# Reading an antibody interface on very short patch repair endonuclease

Very short patch repair endonuclease nicks DNA at T:G mismatches. The site considered here has two helical stretches and the loops that follow them, and the binder is an antibody Fv.

Target sequence: MADVFTPEKRSEVMSRIRGSDTRPEIIVRTLLHRHGYRFTVRGPLNRNLPGRPDLVLPKYRTVIFVHGCFWHGHEHCGDFRLPSTRSEWWTAKISGNKARDLRAENALRSLGWHVVTIWACAVKTRAAREWLEKRLPKLIG

Starting design: VH: QVQLVQSGAEVKKPGASVKVSCKAFGYTFTDYFIHWVRQAPGQGLEWVGWINPLNGNTKYAQKFQGRVTMTRDTSISTAYMELSRLRSDDTAVYYCARISIESGIIAFEVWGQGTMVTVSS VL: DIQMTQSPSSVSASVGDRVTIACRASQDIENKLNWYQQRPGKAPQLLIYAADNLASGVPSRFSGSGSGTDFTLTINSLQPEDFATYYCQQTFSVPFTFGGGTKLEIK

Predicted structure:
């Protein structure tokens, strides 16, 4: 009576809600599921839409990208810091990623999709996750 | 069977307008966008724009903005493209096409037969 | 707008030959590339979608390949009914632009 989850389900649930080692995409997915949103992560829309969005919500014609702050160049974020070695190479790499991200977002909007970007830092702390959770209805379309 | 049937050929003078129709058969008209593509004699294919039959929203290629109007009549499952202030270089075959979007794949699988519009003085 | 460059503009080949047609995009369009066949006086017909997927009813001698900016249509063992003009089209973003076409003549 005290535990409604199987051992495997309890382990899965606990791994999703633990702290800083949980992948940002999994955290976003958990928040969406808790609030009754329907989405896909590996469906045809995820594979075939420009930029291969991490999450697609067909009912709301909305896509969600979950971006790592370093790799996608989230400026003004404490987690974004260019390496001191080979800085020209890294600047070009990050600039190329940002250009690719912008092209995909523009393409999706031209096709009538609402595009939401959630940075990894937005799910890094409990306070950040609580703030995001309150904003989800406004962010989704 | 799914098909798109367009109105017949038109001959127009410069400065006039033309309205081409595209009637849909064999599917739920409001579930799919209608795209318009044209082909001048001896030339390639050129995208003109799309209409969402459900709500009437449109998007036009910049080249046609201000001269093209796309509309629809859902009661008869028909889309329309009207091109105004015609010029001789608007002479072309105009096609409507339906895209397949269920899987996020954009492919023009179903085309109308085309409508020849000739603009001559 | 995304420019699509097709080459060659025309090609002559014999029945049984292998023909390749190239299409280059002015930017990365992922795999969002379609190929169409157009016979004289007819509407275009879809051959290949998403770079390498055969449309329903298209013979297996047709194949597509490529991603990013460089794409190829290949016809293995050319048949008399393959006489037509071939167009590539990007479907990454609006406006959906087409290549200039490749006219295939069969001897």
């Amino acid at each position: 009576m005290a535990d409604v989850f199987t051992p495997e389900k309890r382990s899965e649930v606990m791994s999703r809600i633990r702290g800083s080692d949980t992948r940002p995409e999994i955290i976003v997915r958990t928040l969406l599921h808790r609030h009754g949103y329907r989405f896909t992560v590996r469906g045809p829309l995820n594979r075939n839409l420009p930029g291969r969005p991490d999450l697609v919500l067909p009912k709301y014609r909305t896509v969600i990208f979950v971006h790592g702050c370093f790799w996608h160049g989230h400026e003004h974020c404490g987690d974004f810091r260019l390496p001191s070695t080979r800085s020209e190479w890294w600047t070009a790499k990050i600039s190329g990623n940002k250009a690719r991200d912008l092209r995909a977002e523009n393409a999706l909007r031209s096709l009538g999709w609402h595009v939401v970007t959630i940075w990894a830092c937005a799910v890094k702390t409990r306070a950040a996750r609580e703030w995001l959770e309150k904003r989800l209805p406004k962010l989704i379309g | 069977q799914v098909q798109l049937v367009q109105s017949g050929a038109e001959v127009k003078k410069p400065g006039a307008s033309v309205k081409v129709s595209c009637k849909a058969f064999g599917y739920t008209f409001t579930d799919y966008f209608i795209h318009w593509v044209r082909q001048a004699p001896g030339q390639g294919l050129e995208w003109v724009g799309w209409i969402n039959p459900l709500n009437g929203n449109t998007k036009y290629a910049q080249k046609f903005q201000g001269r093209v109007t796309m509309t629809r009549d859902t009661s008869i499952s028909t889309a329309y493209m009207e091109l105004s202030r015609l010029r001789s270089d608007d002479t072309a075959v105009y096609y409507c096409a339906r895209i397949s979007i269920e899987s996020g794949i954009i492919a023009f699988e179903v085309w109308g037969q085309g409508t020849m519009v000739t603009v001559s003085s | 707008d995304i420019q699509m460059t097709q080459s060659p503009s025309s090609v002559s080949a014999s029945v049984g030959d292998r023909v390749t047609i190239a299409c280059r995009a002015s930017q990365d369009i992922e795999n969002k590339l379609n190929w169409y066949q157009q016979r004289p006086g007819k509407a275009p017909q879809l051959l290949i979608y998403a770079a390498d997927n055969l449309a329903s009813g298209v013979p297996s001698r047709f194949s597509g390949s490529g991603s990013g900016t460089d794409f190829t249509l290949t016809i293995n063992s050319l048949q008399p009914e393959d006489f037509a003009t071939y167009y590539c089209q990007q479907t990454f973003s609006v406006p959906f632009t087409f290549g200039g076409g490749t006219k295939l003549e069969i001897k």

Every structure and outcome below is computed, and none has been checked by experiment. H: and L: mark the antibody's heavy and light chains, and unprefixed residues belong to the target. Numbering is sequential along each chain. Each mutant is made from the current lead, initially the starting design, and compared with it.

## H:Glu102→Tyr

H:Glu102, in CDR-H3, only grazes Leu45. Would tyrosine here strengthen the grip on the target?

No, the predicted grip is far weaker, and the mutant has no reliable pose. The ring may be too bulky, or the loop may need the acid, but the contacts cannot say which.

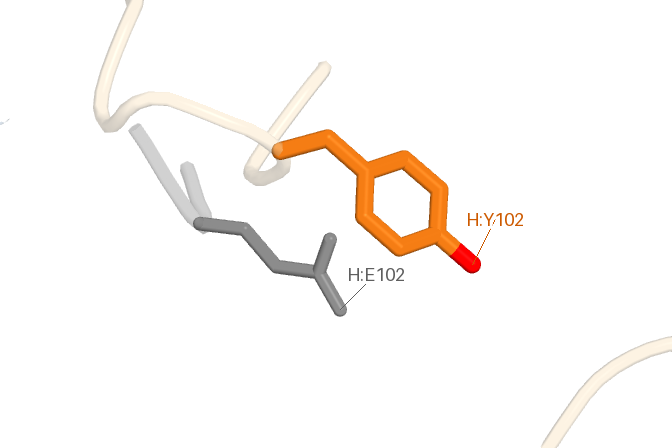
H:Glu102→Tyr laid onto the lead's pose, with the old side chain gray and the new one orange; target residues, blue in close-ups, are too distant to appear. Only one of the repeated predictions is pictured each time, with dashes for its possible hydrogen bonds; a bond that most other predictions lack is treated as absent in the text.

## H:Asn52→Asp

H:Asn52, in CDR-H2, makes no lasting contact with the target. Does the aspartate mutant outperform the current lead at binding?

No, it is predicted to underperform badly, with no dependable placement. The swap keeps the shape and adds a negative charge, so charge or altered hydrogen bonding may be responsible. No lost contact explains it.

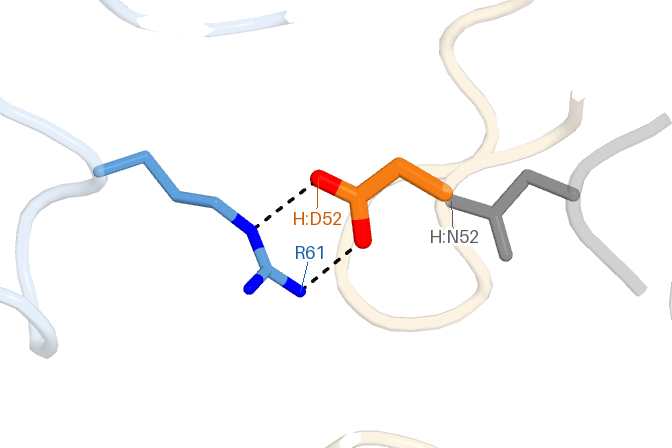
H:Asn52→Asp, shown with the target's Arg61.

## H:Asn52→Asp and H:Glu102→Tyr

This mutant combines both swaps, one at a residue with no steady partner and one at a residue that brushes Leu45. Should we worry that the pair might wreck binding?

Yes, binding is predicted to worsen greatly. No clear pose emerges, so neither swap appears to compensate for the other.

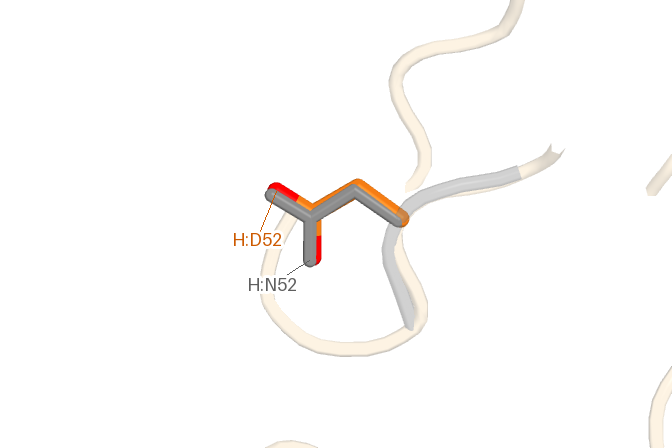
H:Asn52→Asp in the double mutant, laid onto the lead's pose, with no target residue near enough to draw.

## H:Ser103→Thr and H:Ile106→Gly

In CDR-H3, H:Ser103 makes a backbone hydrogen bond to Asn48, and H:Ile106 rests against Leu111. Would threonine and glycine at these positions tighten the hold?

No, the modelled hold is much weaker and the placement uncertain. Glycine removes a hydrophobic side chain and may loosen the loop, while threonine adds a branch beside the backbone. This mutant cannot separate the two effects.

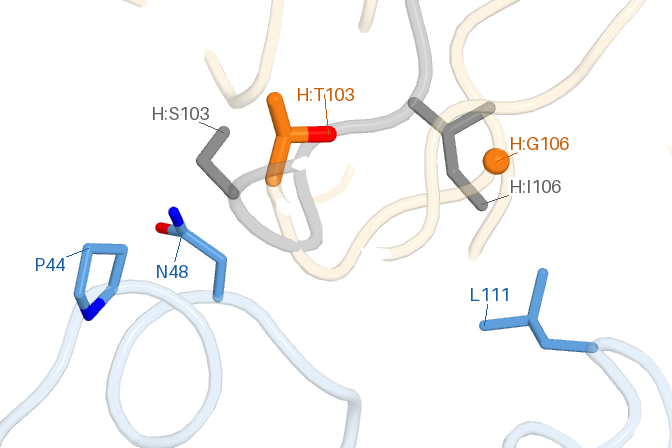
H:Ser103→Thr and H:Ile106→Gly, with Pro44, Asn48 and Leu111.

## L:Phe96→Leu

The ring of L:Phe96, in CDR-L3, lies against Leu111. Does a leucine mutant bind better than the current lead?

No, its predicted binding is far poorer, and it settles into no convincing pose. Leucine is still hydrophobic, which suggests that the ring's size or flat shape matters here.

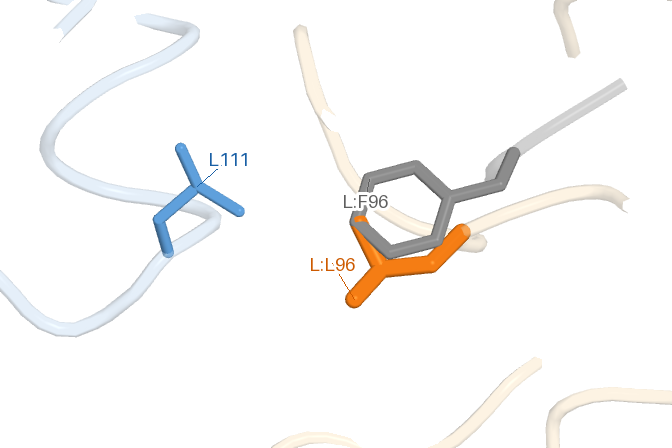
L:Phe96→Leu beside the target's Leu111.

## H:Ser103→Lys

This swap puts a long, positive side chain on the CDR-H3 residue whose backbone bonds to Asn48. Is there reason to fear for binding?

Yes, it is expected to fall sharply. With no trustworthy pose the cause is unclear, though the added charge may be poorly tolerated here.

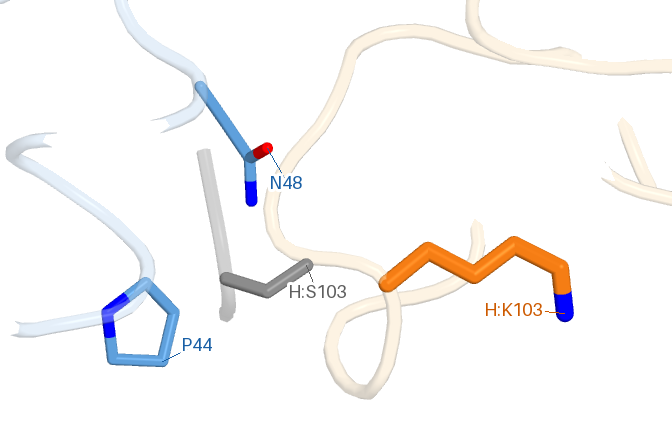
H:Ser103→Lys laid onto the lead's pose, with Pro44 and Asn48.

## L:Thr91→Ser

L:Thr91, in CDR-L3, has no steady partner on the target. Would serine, which keeps the hydroxyl and drops a methyl group, strengthen the grip?

Yes, predicted binding strengthens, and this mutant becomes the current lead. L:Ser91 only brushes Leu111, but contacts change elsewhere. H:Phe33 now lies against Arg61 and Gly112, and H:Trp50 hydrogen-bonds to the backbone of Ser110. CDR-H3 gives up the contacts of H:Ser103 and H:Ile105 with Asn48, and that of H:Ile106 with Leu111. Removing the methyl may let the heavy-chain loops settle differently.

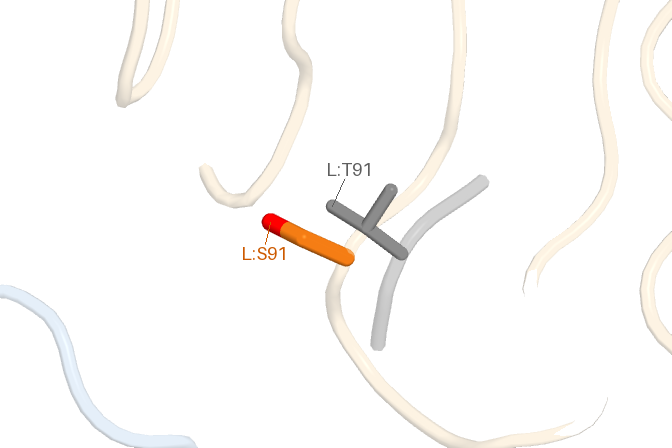
L:Thr91→Ser, with no target residue close enough to draw.

## L:Val94→Ala

L:Val94, in CDR-L3, presses against Ser110 and makes a backbone hydrogen bond to it. Does the alanine mutant outperform the current lead?

No, it is predicted to underperform. Both contacts with Ser110 survive, but H:Ile101 leaves Leu45, and the hydrogen bonds from H:Gly104 to Asn48 and from L:Gln27 to Arg103 disappear. Valine's bulk may help hold the antibody at an angle that supports those contacts.

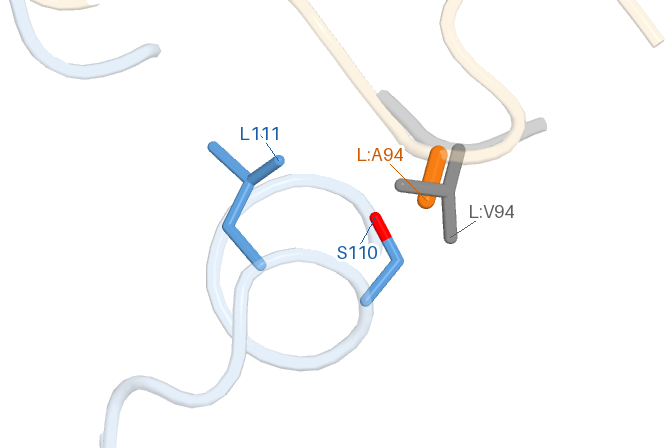
L:Val94→Ala, with Ser110 and Leu111.

## H:Ser103→Thr

In the current lead, H:Ser103 only skims Pro44. Should swapping it alone for threonine worry us?

Yes, binding is predicted to worsen, even though H:Thr103 makes a backbone hydrogen bond to Asn48. Branching next to the backbone may favor a less suitable loop shape, so an added bond need not mean a better interface.

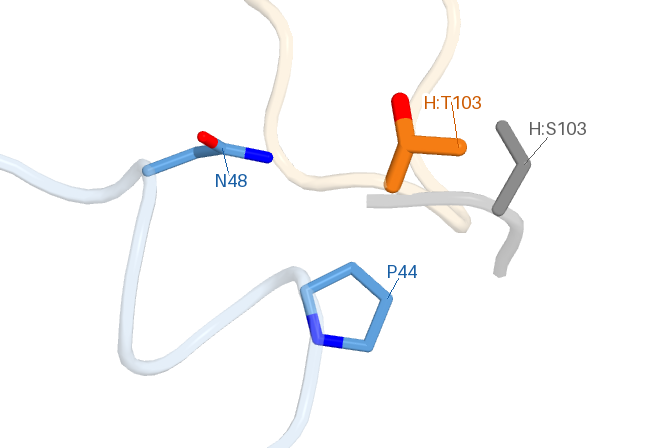
H:Ser103→Thr, with Pro44 and Asn48.

## H:Ile101→Pro

H:Ile101, in CDR-H3, nestles against Leu45 and Trp113. Would proline give a firmer grip?

No, the computed grip is far weaker. Proline makes no lasting target contact, the pose shifts, and L:Gln27 and L:Asp28 lose their hydrogen bonds to Arg103. The swap probably removes a hydrophobic anchor while also constraining the loop's backbone.

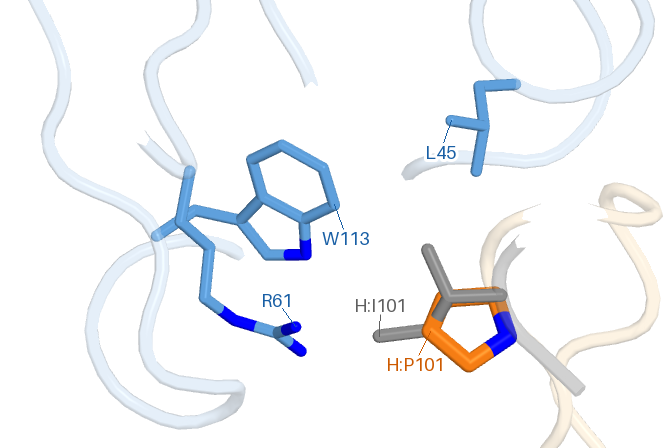
H:Ile101→Pro, with Leu45, Arg61 and Trp113.

## H:Gly104→Ile and L:Asp28→Arg

Both original residues make backbone hydrogen bonds, H:Gly104 in CDR-H3 to Asn48 and L:Asp28 in CDR-L1 to Arg103. Does a mutant with isoleucine and arginine there outdo the current lead?

No, it is predicted to fall far behind and has no reliable pose. Isoleucine may crowd the region around Asn48, and arginine may repel Arg103. Either swap or both could be responsible.

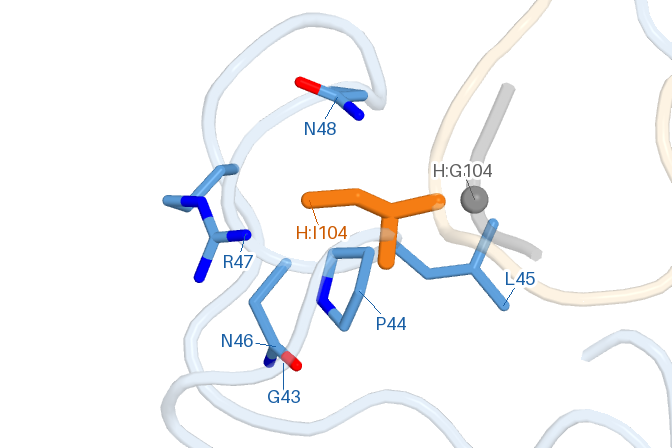
H:Gly104→Ile laid onto the lead's pose, with the target stretch from Gly43 to Asn48.

## L:Lys32→Met

L:Lys32, in CDR-L1, hydrogen-bonds to the backbones of Arg47 and Leu49 and lies along Asn48, Leu49 and Pro50. It also sits near the like charge of Arg52. Is methionine here a threat to binding?

No, it seems to leave predicted binding alone, and the lead keeps its lysine. Methionine still touches Asn48 and Leu49 but loses the hydrogen bonds and Pro50. Relief from repulsion by Arg52 may offset those losses.

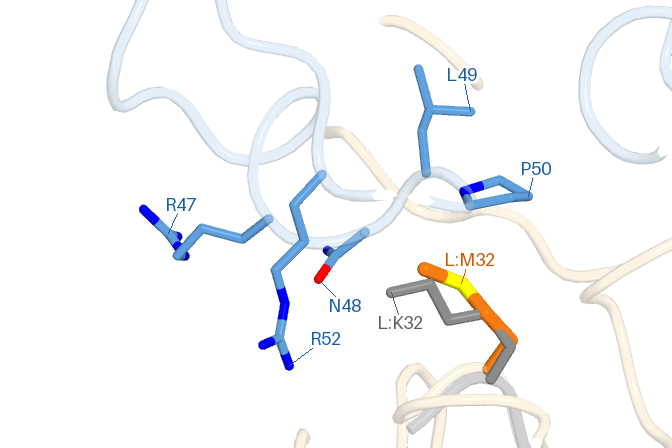
L:Lys32→Met, with Arg47, Asn48, Leu49, Pro50 and Arg52.

## L:Val94→Lys

L:Val94 meets Ser110 through both close packing and a backbone hydrogen bond. Would lysine strengthen the hold?

No, the predicted hold weakens drastically, leaving no clear placement. Taken with the alanine mutant, this suggests that a compact, branched hydrophobic residue fits better than a smaller one or a long, charged one.

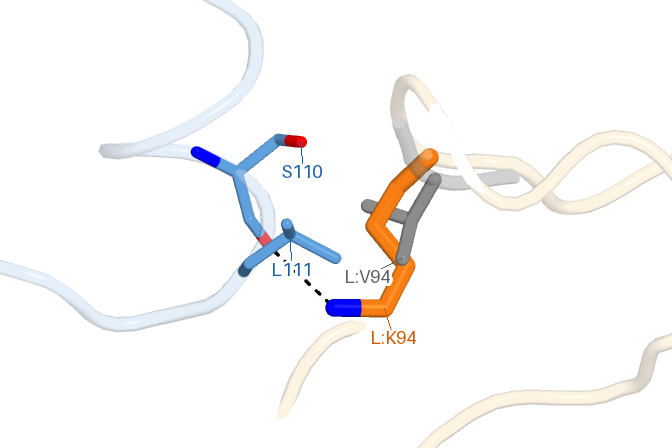
L:Val94→Lys, with Ser110 and Leu111.

## L:Ser91→Lys

L:Ser91 makes only glancing contact with Leu111. Does the lysine mutant outperform the current lead?

No, it is predicted to underperform by a wide margin, and its pose is unresolved. Serine fares better than both threonine and lysine, so space is probably tight, and a charge may be hard to bury here.

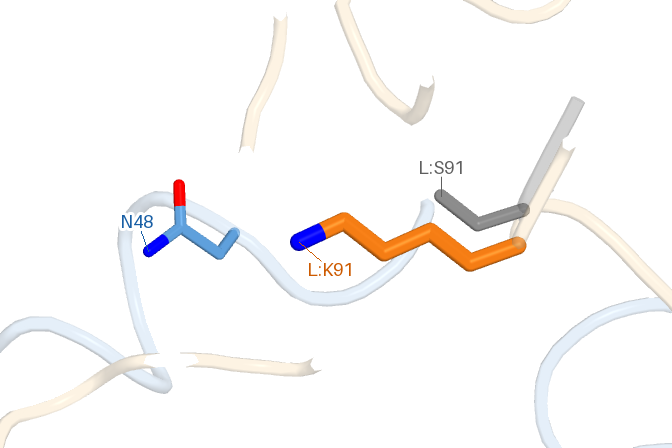
L:Ser91→Lys, shown with the target's Asn48.

## L:Glu30→Lys

L:Glu30, in CDR-L1, leans on Pro50 and hydrogen-bonds to the backbone of Gly51. Should we worry about reversing its charge?

No, predicted binding stays about level, and the lead is unchanged. The pose is different, however: L:Lys30 lies against Lys59 and Tyr60, despite sharing a charge with Lys59. The tie therefore compares two arrangements and does not show that lysine suits the original one.

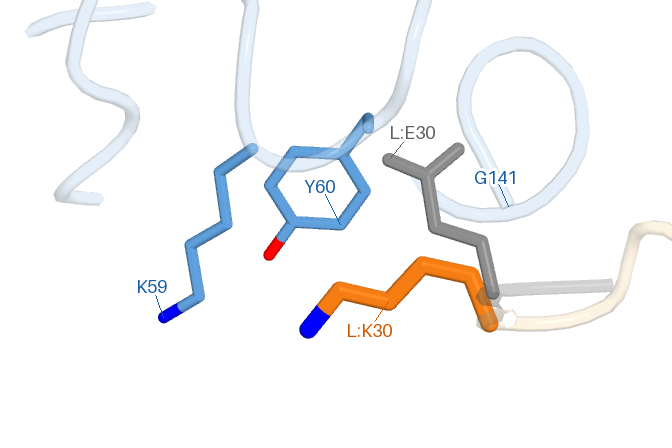
L:Glu30→Lys, with the lead laid onto the mutant's pose, beside Lys59, Tyr60 and Gly141.

## H:Ser103→Leu and L:Ser93→Met

H:Ser103 skims Pro44, while L:Ser93, in CDR-L3, sits against Ala107. Would leucine and methionine in their places strengthen the grip?

Yes, predicted binding strengthens, and both swaps pass into the lead. H:Leu103 still only skims Pro44, L:Met93 reaches Asn106 as well as Ala107, and H:Ile106 gains contact with Leu49. Methionine's longer side chain may help by covering more of the helix, but neither swap is tested alone, so neither can take the credit.

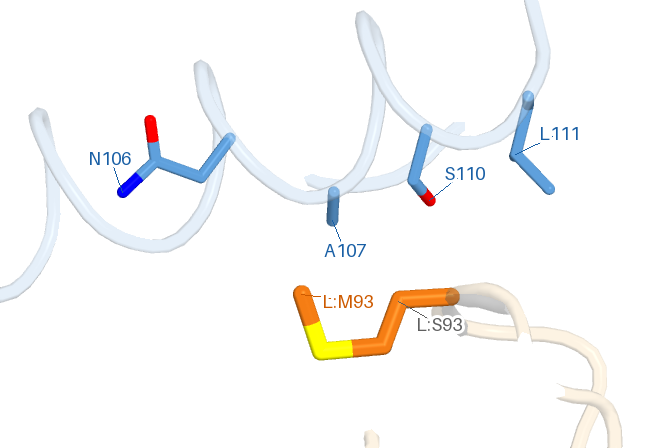
L:Ser93→Met, with Asn106, Ala107, Ser110 and Leu111.

## The resulting design

The best design overall carries L:Thr91→Ser, H:Ser103→Leu and L:Ser93→Met. It is predicted to bind far better than the starting design, and its interface is modelled with confidence.

Final sequence: VH: QVQLVQSGAEVKKPGASVKVSCKAFGYTFTDYFIHWVRQAPGQGLEWVGWINPLNGNTKYAQKFQGRVTMTRDTSISTAYMELSRLRSDDTAVYYCARISIELGIIAFEVWGQGTMVTVSS VL: DIQMTQSPSSVSASVGDRVTIACRASQDIENKLNWYQQRPGKAPQLLIYAADNLASGVPSRFSGSGSGTDFTLTINSLQPEDFATYYCQQSFMVPFTFGGGTKLEIK

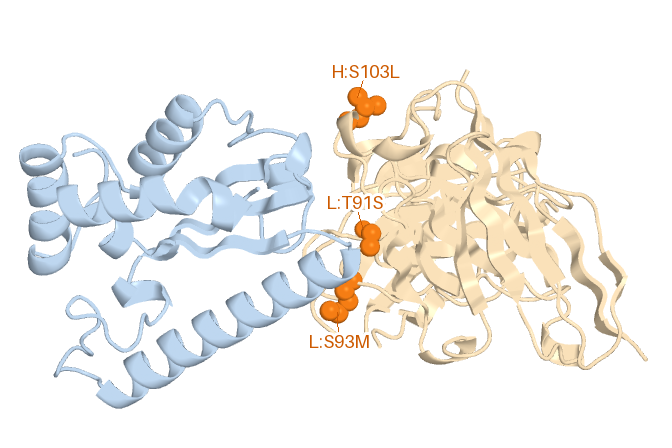
The whole final complex, with the target pale blue, the binder pale orange and the side chains that differ from the start as orange spheres.

## What this target wants from a binder

The predictions favor hydrophobic and aromatic side chains spread across the site. H:Ile101 covers Leu45 and Trp113, and L:Phe96 meets Leu111, where leucine is a poor substitute. H:Ile106 lies on Asn48 and Leu49. Three other aromatics take part, though none is varied: L:Phe92 bridges Pro50, Arg103 and Ala107, H:Phe33 covers Arg61 and Gly112, and H:Trp50 spans Ser110 to Gly112.

Hydrogen bonds, many involving backbone atoms, complete the modelled interface. They join H:Gly104 to Asn48, L:Gln27 and L:Asp28 to Arg103, L:Glu30 to Gly51, and L:Val94 to Ser110. Those from L:Lys32 appear dispensable when methionine takes its place.

In CDR-L3, the predictions favor a small serine at L:91 and valine at L:94, along with methionine at L:93 when paired with leucine at H:103. They disfavor lysine at L:91, L:94 or H:103, alanine at L:94, threonine at H:103 and proline at H:101. Aspartate at H:52 and tyrosine at H:102 also carry large predicted costs, so a residue that hardly meets the target is not necessarily free to change.